# Fitting a minibinder to a methionine-rich site on a Rotaria protein

An exposed patch of methionine, leucine and isoleucine poses a problem of fit. Such side chains offer little directional bonding, so a binder has to cover them closely while accommodating the polar groups around them. The target here, a lipocalin/cytosolic fatty-acid binding domain-containing protein from Rotaria, presented such a patch to a 67-residue minibinder. All structures and outcomes below were computed rather than measured.

Target sequence: MASSNTIESLIGTWDHVRSENLDDFLKEVGVPMLIRMMATRSNPRVVISEKDGVWTIRTETALKTQTSTFTPGVEFTDTTPGGQQVQTLIVFENGTWIQKITDTKVKETVVKRFVNDEGLQQVEMTCGPAKACRWFKRAN

Starting binder: MSPFAELMQEFYDAVKDGPEEFDPEVVAAIERHYEAMKAAESEAEEQAVMGSFFDFLQDFFQRMLNQ

The predicted pose of the binder on its target:
Amino acid sequence: MASSNTIESLIGTWDHVRSENLDDFLKEVGVPMLIRMMATRSNPRVVISEKDGVWTIRTETALKTQTSTFTPGVEFTDTTPGGQQVQTLIVFENGTWIQKITDTKVKETVVKRFVNDEGLQQVEMTCGPAKACRWFKRAN
Amino acid sequence: MSPFAELMQEFYDAVKDGPEEFDPEVVAAIERHYEAMKAAESEAEEQAVMGSFFDFLQDFFQRMLNQ
């Protein structure tokens, strides 16, 4: 098992704790500098829910709320932080949310999301040589 | 200084440090929103200024991607 927590442990409301190397990751993805400045100074709230096999992730900041809805294993059109629409696939393996941009027009990006041993939501992001991590604590 | 005013100051400083690295439309937008931020009289007004600037940036970069 890659994680001791089930995927269902991601369901709930989460507040940003800290990030590491986020600017390097966003730069490698191709996010414009001015958008990166906003992203690295934000403290988003993440709300994850599921109903009848359909998952929703909502990212709330002071400036914008963005929502993605998907079925695991089914490709869908998602929107990047820079506003670009891309084909995306999310699968769950061993308690881990594994998200890949499947659109050949963009650089390969992998996001892994899980609840770690400290009870935090840990988000690992990779694009080329850039690796970033974000941590969120359960709200309330 | 509020977090919105601090961020707007960072945008302004970034442009003034290297204005030739930015599209003139972006420079003008930063200057407009910087002045609007200085005129804001509440955190709600500051948030609205930053939101307007964010909307501008998303639109601007979307137009660049569609070229």

On the target, the helical residues M33, L34, I35, M37 and M38 formed the nonpolar patch, extended by loop residues P32, A62 and L63. The target's R41 and K64 supplied positive charges, and its stretch from T80 to Q85 offered polar groups. The binder faced this site mainly with helices 1 and 3. Each trial made one mutation in the baseline, the best design up to that point.

## Trial 1: L57V

Under L57V, predicted binding to the target was worse. The binder's L57, in helix 3, had rested against target L34 and I35, whereas the valine variant could not be placed reliably. Valine is shorter and less favorable in helices, so lost reach or a less stable helix may have been responsible. The starting design remained the baseline.

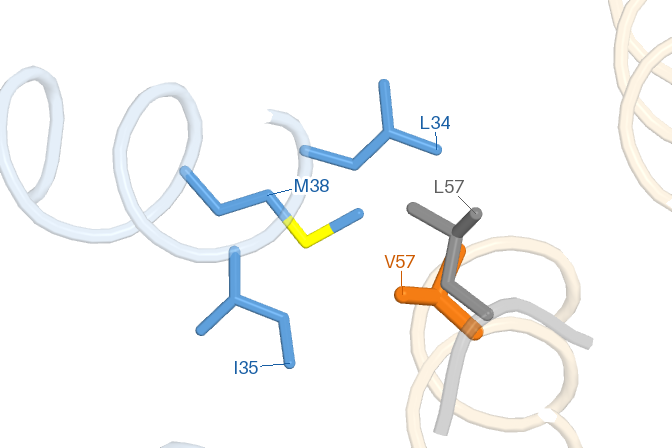
L57V beside target L34, I35 and M38, with the old side chain in gray, the new one in orange and target residues in blue. Throughout, dashed lines are the polar contacts of just the one model drawn; some don't hold up in repeat predictions, and the text doesn't count them.

## Trial 2: F54D

Swapping in F54D left a weaker predicted binder. From helix 3, F54 had touched target M38, L63 and K64, and no dependable pose emerged with aspartate. An acid could in principle pair with the lysine, but that probably could not repay losing the ring and putting a charge beside nonpolar residues. F54 was kept.

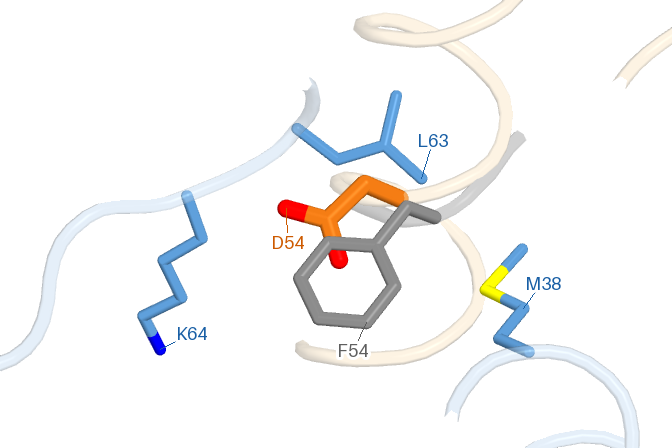
F54D laid onto the earlier design's pose, with target M38, L63 and K64.

## Trial 3: L57D

With L57D, the baseline remained the better predicted binder. Leucine had covered target L34 and I35, while the aspartate variant's position on the target was uncertain. Stripping water from a carboxylate is costly, and these hydrocarbon side chains would offer little in return. The mutation was dropped.

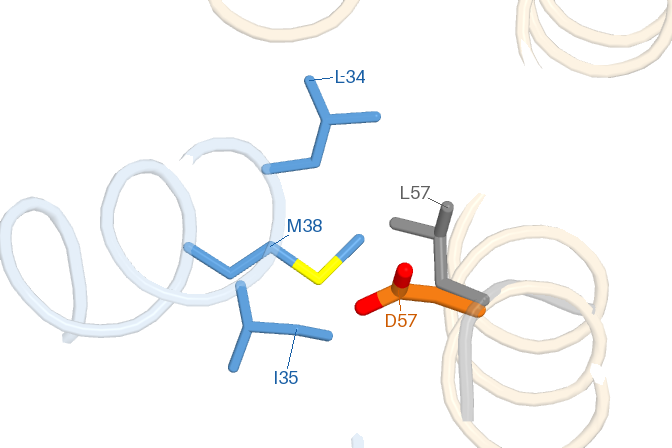
L57D superimposed on the earlier design's pose, with target L34, I35 and M38.

## Trial 4: F53L

Under F53L, computed binding improved. Both side chains reached from helix 3 to target M38. Elsewhere, the binder's Q58 gained contact with target G83, while its L57 lost contact with target I35. Leucine may have let the helix settle more comfortably against the methionine, although the contacts did not establish this. F53L entered the baseline.

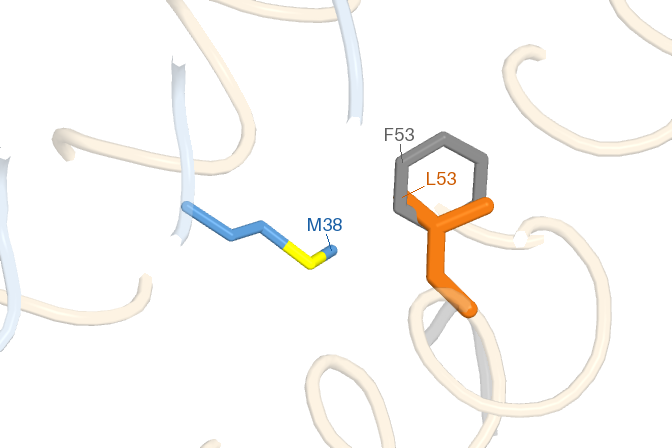
F53L next to target M38.

## Trial 5: F61H

Introducing F61H made the design a far stronger predicted binder. Phenylalanine, late in helix 3, had lain against target P32 and I35; histidine kept P32 and met G82 in place of I35. The binder's L57 regained target I35 and its V15 reached target L34, while its Q58 left target G83.

Histidine retains a flat ring but is smaller and more polar. That plausibly suited a position between a proline and the accessible backbone of a glycine, even though no histidine hydrogen bond was seen. F61H was carried forward with F53L.

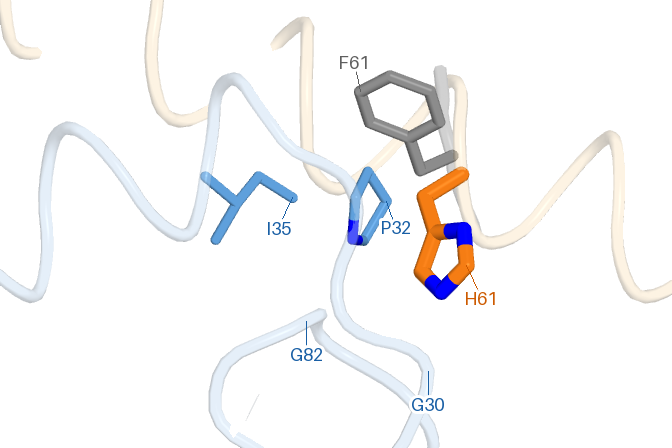
F61H among target G30, P32, I35 and G82.

## Trial 6: E10Y

Against E10Y, the baseline was predicted to be the better binder by far. E10, in helix 1, had lain against target R41 and formed a salt bridge with it. Tyrosine touched target M37 instead, and the binder's A14 and V15 lost their respective contacts with target M37 and L34.

The binder's I30 did reach target L34, and its Q62 hydrogen-bonded to the backbone of target Q84, but these gains apparently could not replace the charge pair. Glutamate stayed.

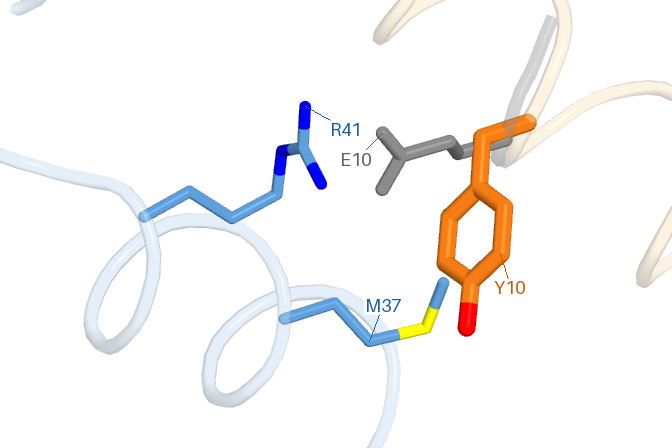
E10Y with target M37 and R41.

## Trial 7: F11Y

Under F11Y, modelled binding was essentially unaffected. Either ring extended from helix 1 to target L34, M37 and M38, and tyrosine added a hydrogen bond to the backbone of L34. Meanwhile, the binder's A14 and V15 lost touch with the target. Those losses, or the cost of taking the hydroxyl out of water, may have cancelled the new bond. The baseline did not change.

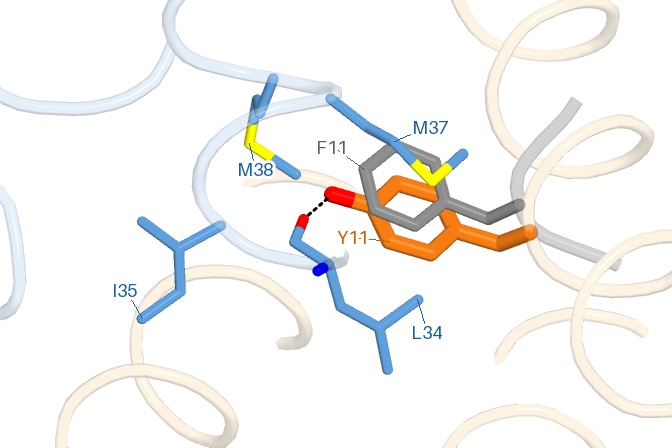
F11Y beside target L34, I35, M37 and M38.

## Trial 8: F4I

Swapping in F4I weakened predicted binding. F4, near the start of helix 1, had touched target A62, but isoleucine found no lasting partner. The hydrogen bond from the binder's Q47 to the backbone of target A62 also disappeared, suggesting that the longer ring helped hold this end of the binder against the loop. F4 was retained.

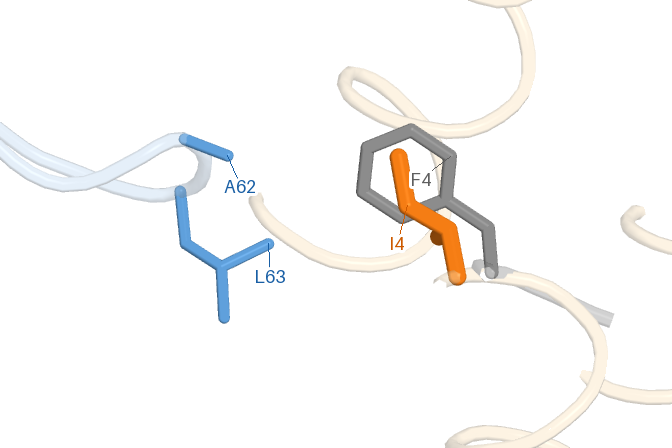
F4I near target A62 and L63.

## Trial 9: F11A

With F11A, the baseline was outperformed in predicted binding. The ring had contacted target L34, M37 and M38, whereas alanine only grazed L34 and M37. However, the binder's L7 gained target M37 and M38, and its F4 gained target L63. Contacts from binder A14 to target M37 and binder M50 to target L63 were lost.

A ring at this position, whether phenylalanine or tyrosine, may have kept the rest of helix 1 from its best fit. A side chain can look well packed and still hinder its neighbors. F11A joined F53L and F61H in the baseline.

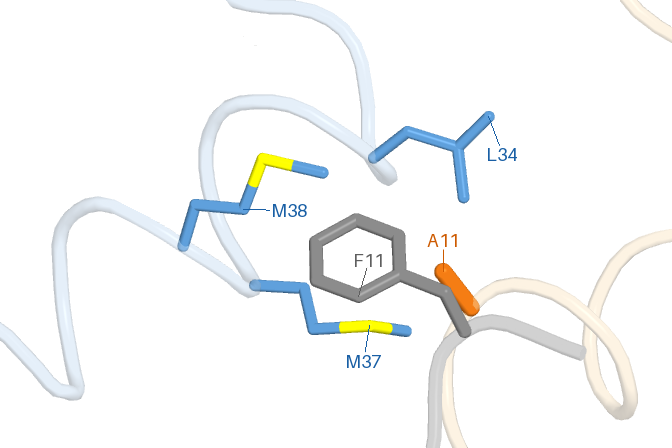
F11A facing target L34, M37 and M38.

## Trial 10: M50L

Under M50L, expected binding stayed about the same. Methionine in helix 3 had touched target M38, and leucine reached both M38 and L63. In exchange, the binder's F4 and F54 lost target L63, and its L57 lost target M38. Packing seemed to have been redistributed without a net gain, and the mutation was not adopted.

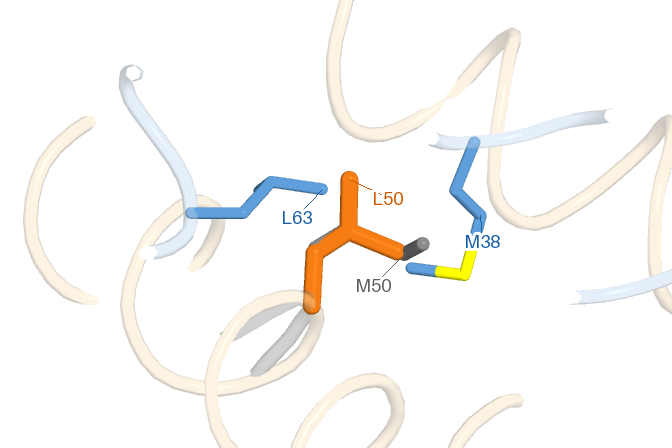
M50L with target M38 and L63.

## Trial 11: D23H

Introducing D23H gave a roughly equal predicted binder. Neither side chain at this loop position made steady contact with the target, which probably explained the tolerance. A hydrogen bond between binder Q62 and target Q85 vanished at no evident cost. The baseline kept D23.

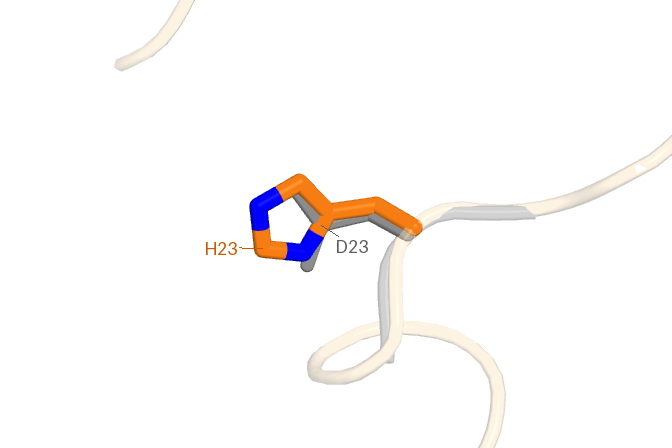
D23H, with no target residue close enough to be drawn.

## Trial 12: L57F

With L57F, the baseline remained much the better predicted binder. Phenylalanine met the same target residues as leucine did in this baseline: L34, I35 and M38. Yet the binder's M50 lost target M38, and its Q62 lost the bond to target Q85. The site probably required leucine's particular shape, with the broader ring disturbing the seating of helix 3. The mutation was set aside.

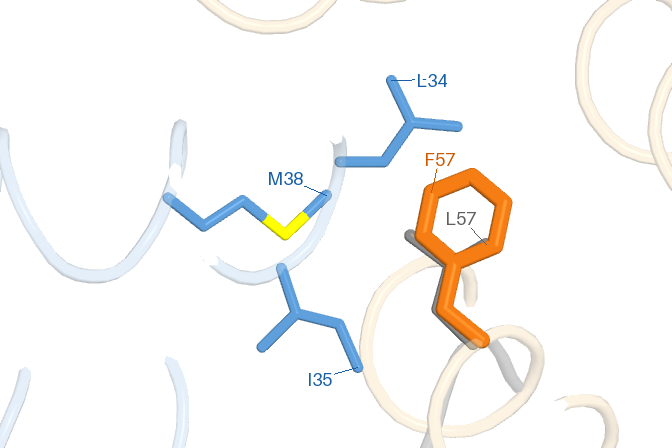
L57F against target L34, I35 and M38.

## Trial 13: L57M

Under L57M, computed binding was worse. Methionine kept target L34 and I35 but not M38. The binder's L53 also lost target M38, and its Q62 no longer bonded to target Q85. A flexible, unbranched chain apparently filled this space less well, despite being nonpolar and similar in size. Leucine stayed.

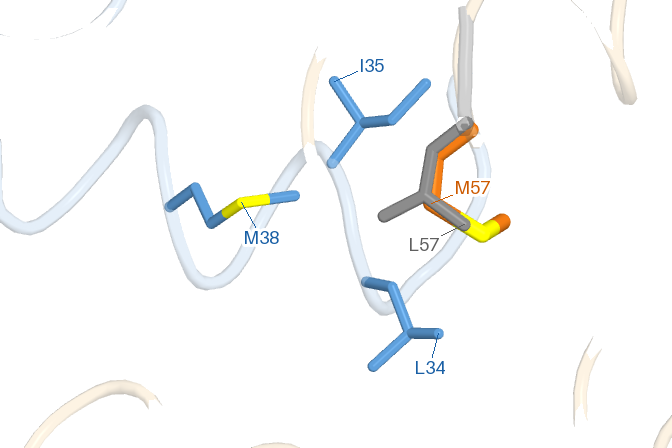
L57M alongside target L34, I35 and M38.

## Trial 14: L7D

Swapping in L7D left a far weaker predicted binder. L7 had nestled against target M37 and M38, and the variant yielded no trustworthy pose. Aspartate likely removed useful nonpolar surface from helix 1 while presenting a charge to the methionines. L7 was kept.

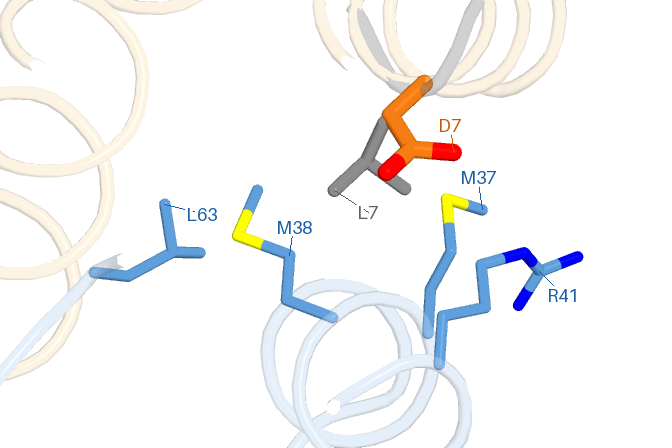
L7D laid onto the earlier design's pose, with target M37, M38, R41 and L63.

## Trial 15: L57H

Against L57H, the baseline was predicted to bind far better. Histidine retained target L34 and I35 but exchanged M38 for P32. The binder's V15 and F22 lost target L34, and its Q47 stopped resting on target A62, although its M50 and L53 gained target L63 and L34, respectively.

The polar ring that was favored at binder position 61 seemed mismatched, in shape and polarity, to this more hydrophobic spot. The baseline stood.

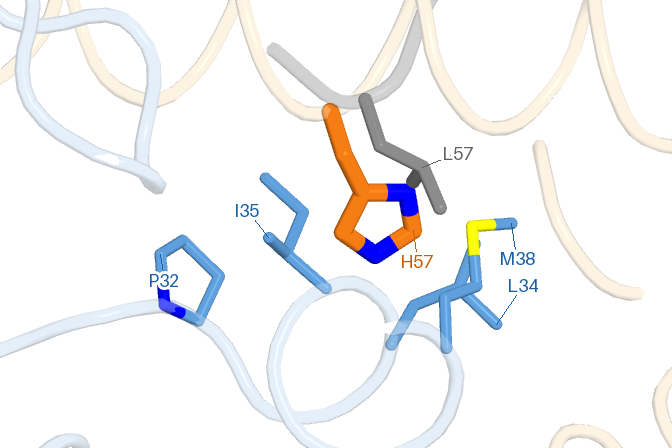
L57H among target P32, L34, I35 and M38.

## Trial 16: E20Y

Under E20Y, predicted binding declined. The binder's loop residue E20 had only brushed target M33, and tyrosine made no persistent contact. The bond from binder Q62 to target Q85 was lost, but D23H had lost it without penalty, so the contacts did not explain this result. E20 was retained.

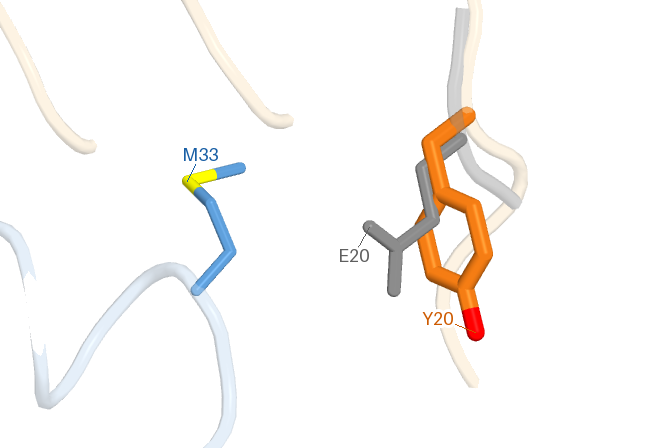
E20Y near target M33.

## The resulting design

The best design combined F11A, F53L and F61H. It was predicted to bind far better than the start, and its interface was modelled with confidence.

Final binder: MSPFAELMQEAYDAVKDGPEEFDPEVVAAIERHYEAMKAAESEAEEQAVMGSLFDFLQDFHQRMLNQ

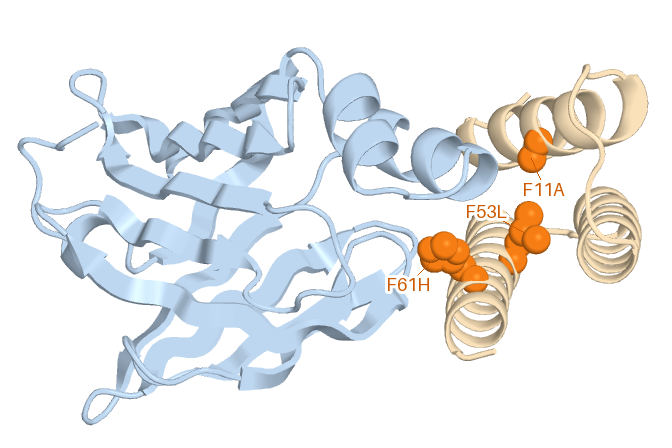
The whole final complex, with the target in pale blue, the binder in pale orange and the side chains changed by F11A, F53L and F61H as orange spheres.

## What this target wants from a binder

The predictions favored closely fitted nonpolar side chains over the target's L34, I35, M37 and M38, notably the binder's L7, F54 and L57. Leucine at 57 beat every alternative tried. More bulk was not always useful: leucine surpassed phenylalanine at binder position 53, alanine did so at 11, and position 50 accepted methionine or leucine.

Around that center, the predictions favored phenylalanine at binder position 4 for target A62 and L63, glutamate at 10 for target R41, and histidine at 61 for target P32 and G82. In the final model, the binder's D55 formed a salt bridge and its Q58 a hydrogen bond with target K64, though neither position was varied.

The changes to avoid, by these predictions, were aspartate at binder positions 7, 54 or 57, a different shape at 57, isoleucine at 4, and tyrosine in place of glutamate at 10 or 20.